Researcher: The target is a histidine triad (HIT) family protein from Actinomycetota.

Target sequence: MDNDCPFCAIIEGTAPALIVAETADTVAFLDRRPVFKGHTLVVPREHVVTLPELPERLLAPYFASVQGITRAITAGLGAQGTFVAVNNVVSQSVAHLHTHVVPRTKGDGLRGFFWPRTKYADGEAEQYAERIHAAL

Starting nanobody, numbered sequentially along the chain: QVQLVESGGGMVQPGGSLRLSCAASGFSMKYYPESWVRRAPGKGPEWVSTISRNGIKTDYADSVKGRFTISRDNAKNTLYLQMNSLKPEDTALYYCAKESFQNPDELDYWGQGTQVTVSS

Modelled complex:
Amino acid sequence: MDNDCPFCAIIEGTAPALIVAETADTVAFLDRRPVFKGHTLVVPREHVVTLPELPERLLAPYFASVQGITRAITAGLGAQGTFVAVNNVVSQSVAHLHTHVVPRTKGDGLRGFFWPRTKYADGEAEQYAERIHAAL
Amino acid sequence: QVQLVESGGGMVQPGGSLRLSCAASGFSMKYYPESWVRRAPGKGPEWVSTISRNGIKTDYADSVKGRFTISRDNAKNTLYLQMNSLKPEDTALYYCAKESFQNPDELDYWGQGTQVTVSS
Repeated sequence: MDNDCPFCAIIEGTAPALIVAETADTVAFLDRRPVFKGHTLVVPREHVVTLPELPERLLAPYFASVQGITRAITAGLGAQGTFVAVNNVVSQSVAHLHTHVVPRTKGDGLRGFFWPRTKYADGEAEQYAERIHAAL
Repeated sequence: QVQLVESGGGMVQPGGSLRLSCAASGFSMKYYPESWVRRAPGKGPEWVSTISRNGIKTDYADSVKGRFTISRDNAKNTLYLQMNSLKPEDTALYYCAKESFQNPDELDYWGQGTQVTVSS
């Protein structure tokens, strides 16, 4: 546990949190500044900073919890769907891995604001695909 | 409406014991760490003890360690402070306090307090 991490404090119970679910490996709680009401964060109990650093043994229990939260938001809040995202390093406000699960309804205003578009030049898409593949 | 009501105070001789209770309404205690704070005559507020949301972690001011025990019953929405081996310097108005959800390091609500008087 990292003493300076606000999510570790939530996990330990020393900070207030609207806990939605807990498992042996994860905690899920409401975001204090939600995109939409019901915006939930799923975090590993272990202090892991980013998704690339998440140990393999935690992959299944972590994403099982994420899946469970998406189901609960749809069923419990009547959401039409969910937006699920992880910020790694860039735009990551707390350096403790957290998956955002945000309730969605048609016309809620989320799309378009966050998805600027770009275009590839001739042959550029293949070069990007090859570079990514080579780094696997 | 958030409300915190302390009880269990009174007059006691040195070496005696008292058990304080804090009943919460208008919110669920299970989401919050809870604290006892006291104010002695002519002094500012003094933190006494804090207990985590689930009751597993407790912390105490040095002046009360070994004599006071904080506990909670989330099913009853109630916080407790068992005070043993009481001393005249423990004389104070005792409050339970709730941390803010928005600003977790800040206490945002206090009860009216319950008076503890330790004298011969």

Modeller: All structures and effects on binding here are predicted by a model, with nothing measured.

Researcher: Binder F101, in CDR3, rests against target L18 and R32, and its backbone hydrogen-bonds to R32. What does F101W do?

Modeller: The mutant ranks better and becomes the parent sequence. W101 touches the same residues, although the hydrogen bond to R32 drops out, as does one from binder R53 to target A15. The larger ring probably covers the leucine and the arginine's carbon chain more fully.

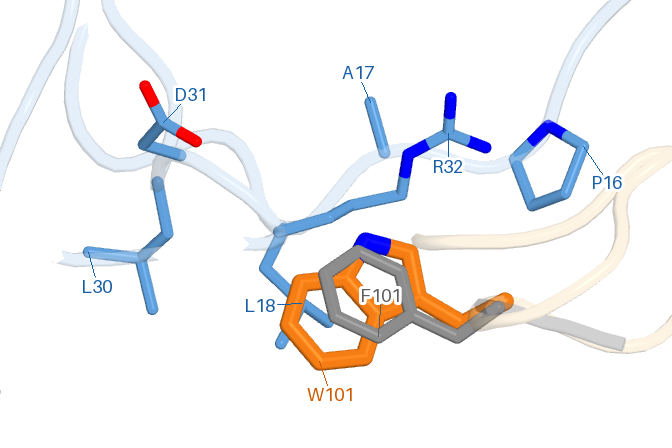
F101W near target L18 and R32, with the old side chain gray, the new one orange and target residues blue. The close-ups each come from a single predicted structure, whose polar contacts are dashed; the text follows the consensus of the predictions, so the two can differ.

Researcher: In CDR2, R53 now hydrogen-bonds to the target backbone at I10 and G13, touches G13 and I19, and forms a salt bridge with E22. How does R53Y fare?

Modeller: It is predicted to bind more weakly. Tyrosine keeps those contacts except the salt bridge, so losing the positive charge is a plausible cause.

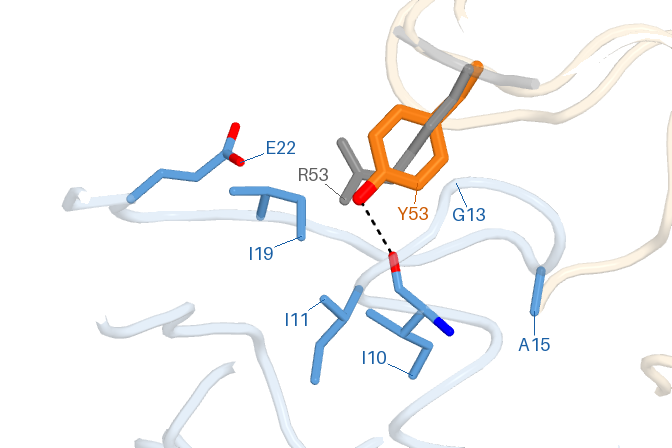
R53Y with target I10, G13, I19 and E22.

Researcher: What about Y31V in CDR1? The tyrosine lies against target A17 and L18, with a backbone-to-backbone hydrogen bond to A17.

Modeller: The predicted effect is negative. Valine retains the hydrogen bond and the L18 contact, but seems too short to pack against A17 as well.

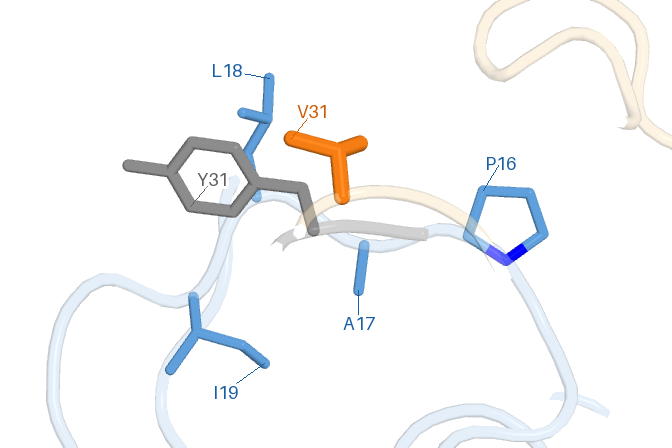
Y31V beside target A17 and L18.

Researcher: Its neighbor Y32 leans on target P16. What happens with Y32S?

Modeller: That ranks far worse, and the model cannot place the binder reliably. Aromatic rings pack well against proline, and serine probably offers too little surface to substitute.

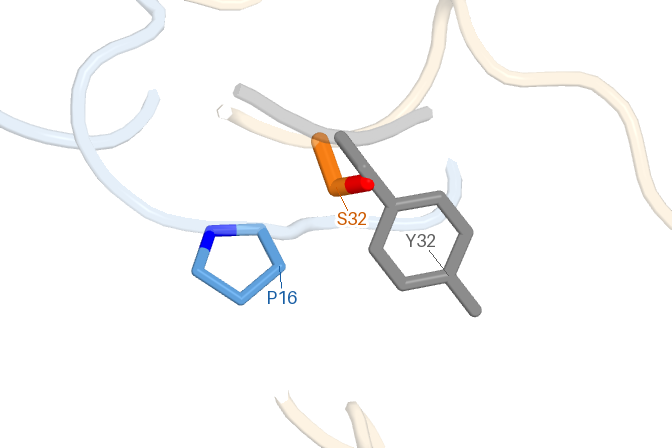
Y32S beside target P16.

Researcher: S100, in CDR3, only grazes target P16. And S100Y?

Modeller: It is expected to be a much weaker binder. The tyrosine finds no consistent target contact. Its bulk may disturb the loop carrying W101, though the contacts do not establish that.

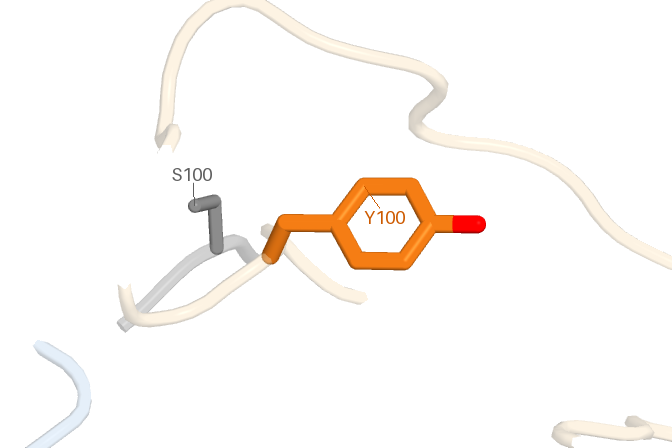
S100Y, with the old binder overlaid on the new pose and no target residue close enough to draw.

Researcher: P33, in CDR1, sits against target T14, A15 and P16. How does P33F compare?

Modeller: It ranks far below the parent sequence, with no dependable binding arrangement. Phenylalanine is probably too large for a spot where proline fits closely.

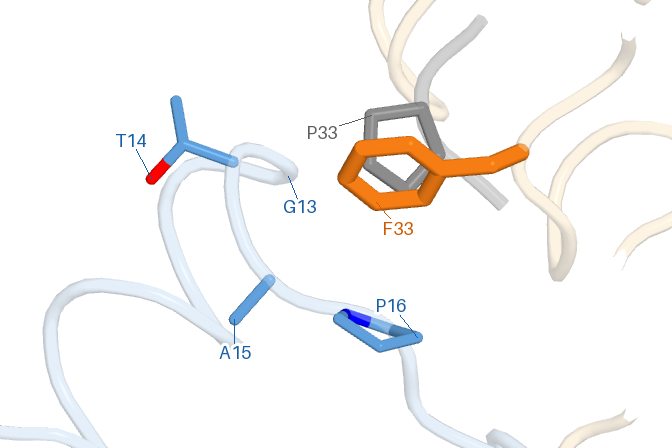
P33F with target T14, A15 and P16.

Researcher: And P33N, facing that same stretch?

Modeller: This mutant ranks worse. N33 touches P16 and hydrogen-bonds to the T14 backbone, while binder R53 and N54 gain hydrogen bonds to the target backbone. However, binder Y32 leaves target P16, S52 leaves target G13, and K57 loses its salt bridge to target E12. The new bonds apparently cannot repay the disturbed fit.

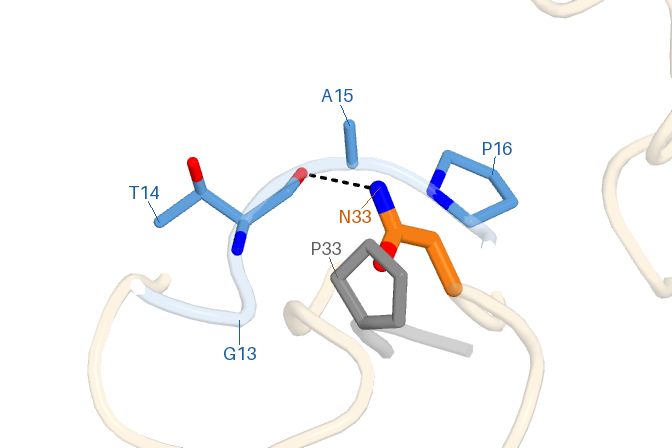
P33N with target G13 through P16.

Researcher: Back at binder S100, with its faint contact to target P16, what does S100M give?

Modeller: Predicted binding is weaker. Methionine still only brushes P16, although binder R53 regains its bond to target A15. As with tyrosine, the added bulk seems to buy no useful packing.

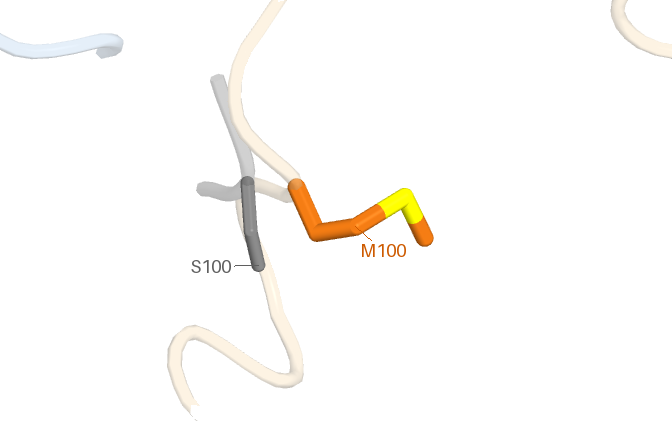
S100M, with the old binder overlaid on the new pose and no target residue within drawing range.

Researcher: Q102, in CDR3, just reaches target R32. What is the effect of Q102D?

Modeller: The predicted effect is negative. Despite its opposite charge, aspartate forms no salt bridge with R32, and the contact stays marginal. The contacts leave the decline unexplained.

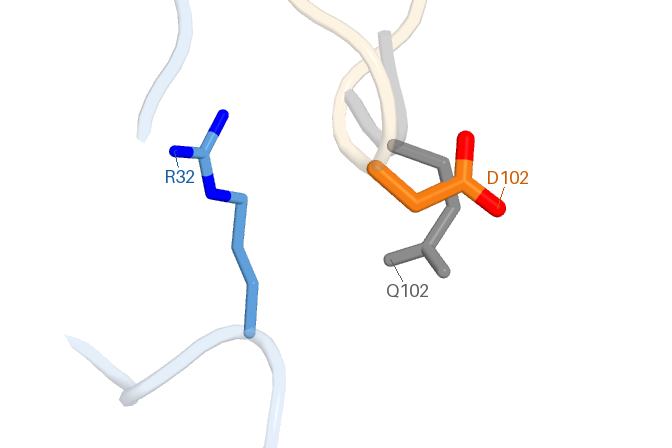
Q102D near target R32.

Researcher: What if Y32G replaces the binder ring resting on target P16?

Modeller: The mutant is predicted to bind far more weakly, and its placement is uncertain. Glycine may also loosen the loop, but the matching serine result points to the missing ring.

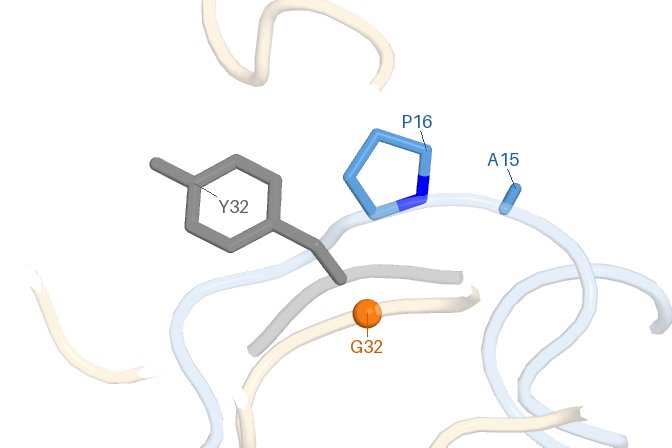
Y32G with target A15 and P16.

Researcher: How about R53Q, where the arginine spans target I10, G13, I19 and E22?

Modeller: It ranks far worse, with no trustworthy pose. Tyrosine also lacks the charge and costs less, so size and packing surface probably matter too.

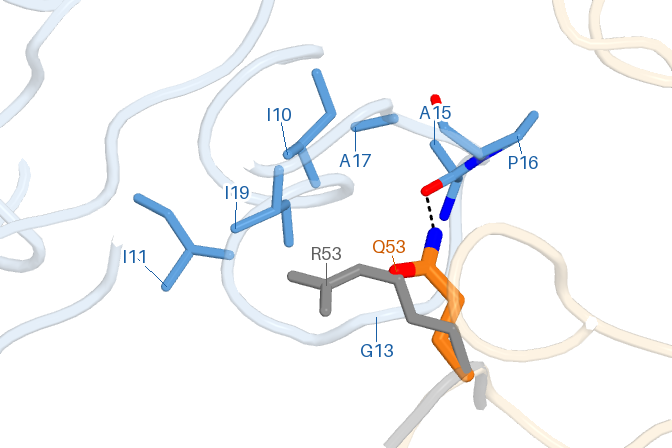
R53Q with target I10, G13, A15 and I19.

Researcher: Binder W101 covers target L18 and R32. Where does W101T land?

Modeller: It is expected to be a far weaker binder, and no reliable complex emerges. Tryptophan leads phenylalanine, and threonine falls far short of tryptophan, suggesting that this patch rewards a broad aromatic face.

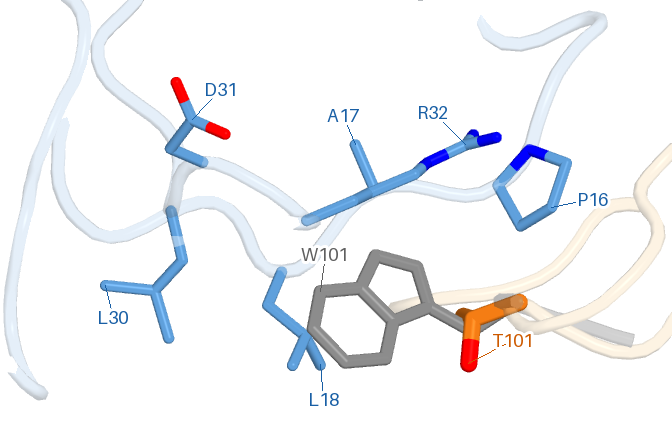
W101T with target L18, L30 and R32.

Researcher: Returning to binder P33, against target T14, A15 and P16, how does P33H do?

Modeller: The predicted effect is strongly negative, and the binder's position is unresolved. Histidine, like phenylalanine, probably crowds this stretch, which would explain why the smaller asparagine costs less.

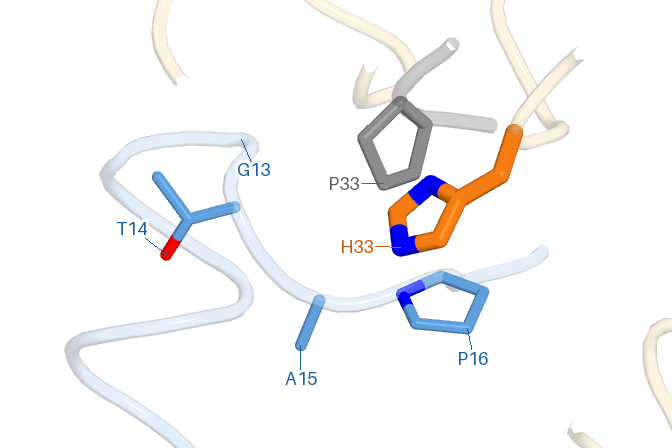
P33H with target G13, T14, A15 and P16.

Researcher: K57, in CDR2, makes a salt bridge with target E12. What does K57I change?

Modeller: The ranking is about the same, so the parent sequence keeps lysine. Isoleucine lies against target E12 and T14, and binder R53 regains its bond to target A15. These gains may offset the lost charge pair.

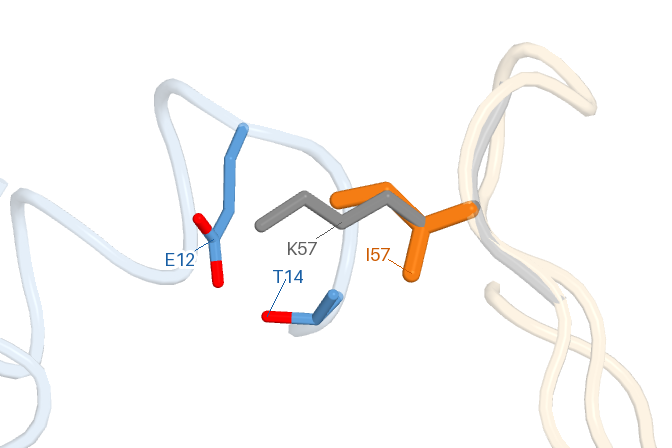
K57I near target E12 and T14, with the old binder overlaid on the new pose.

Researcher: D105, in CDR3, has no persistent contact with the target. What comes of D105G?

Modeller: It is predicted to bind more tightly, and the edit joins F101W in the parent sequence. Glycine makes no lasting contact either, but W101 now also reaches target A17. Removing the charge or freeing the backbone may let the loop settle differently.

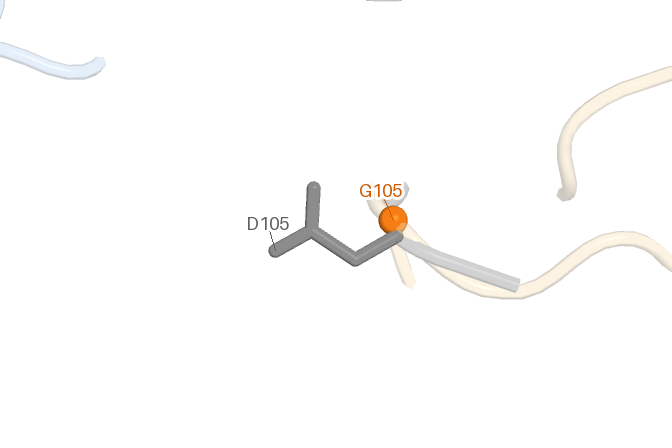
D105G, with no target residue near enough to draw.

Researcher: E34, in CDR1, also lacks a regular partner on the target. What about E34M?

Modeller: The mutant ranks better and becomes the parent sequence. Methionine has no consistent target contact, but binder S52 now meets target T14 and R53 meets target P16, while W101 loses target A17. The effect is probably indirect, perhaps through packing within the nanobody.

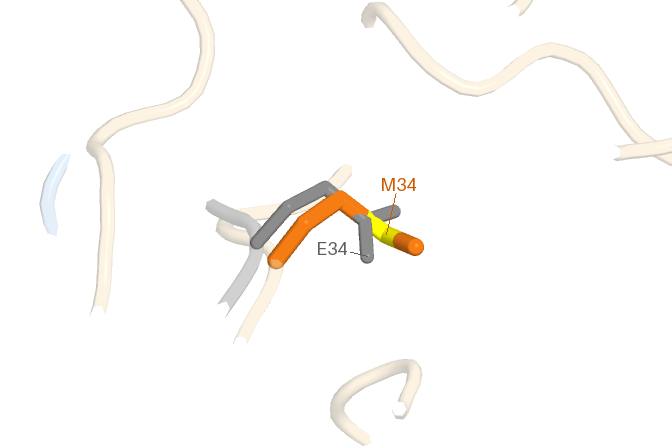
E34M, with no target residue within drawing range.

Researcher: Which design ranks best overall?

Modeller: F101W+D105G+E34M, which ranks far better than the start and has a confidently predicted interface.

Final sequence: QVQLVESGGGMVQPGGSLRLSCAASGFSMKYYPMSWVRRAPGKGPEWVSTISRNGIKTDYADSVKGRFTISRDNAKNTLYLQMNSLKPEDTALYYCAKESWQNPGELDYWGQGTQVTVSS

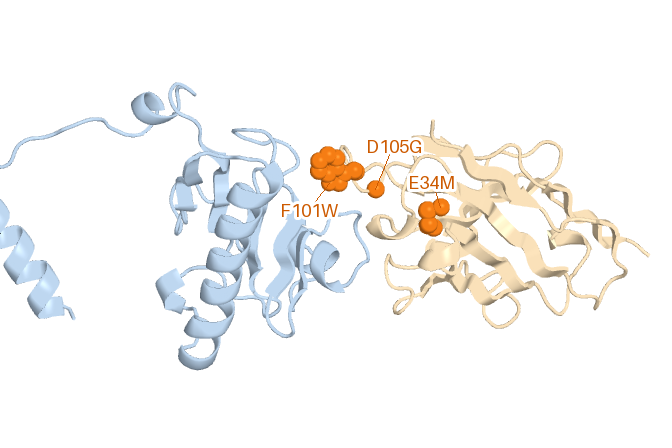
The final complex, with the target pale blue, the binder pale orange and the edits F101W, D105G and E34M as orange spheres.

Researcher: What does this target want from a binder?

Modeller: The predictions favor a close fit around the target loop from G13 to I19, extending to target R32. On the binder, that means aromatic rings at 31 and 32 against target P16 through L18, a compact proline at 33, and tryptophan at 101 over target L18 and R32. Binder position 53 does best with arginine, which offers length, charge and hydrogen bonds to the target backbone, whereas 57 accepts lysine or isoleucine. Away from direct contact, methionine at 34 and glycine at 105 are preferred to the original acidic residues.

The predictions disfavor shrinking the binder's aromatic side chains, replacing P33 or R53, adding bulk at 100, and placing aspartate at 102.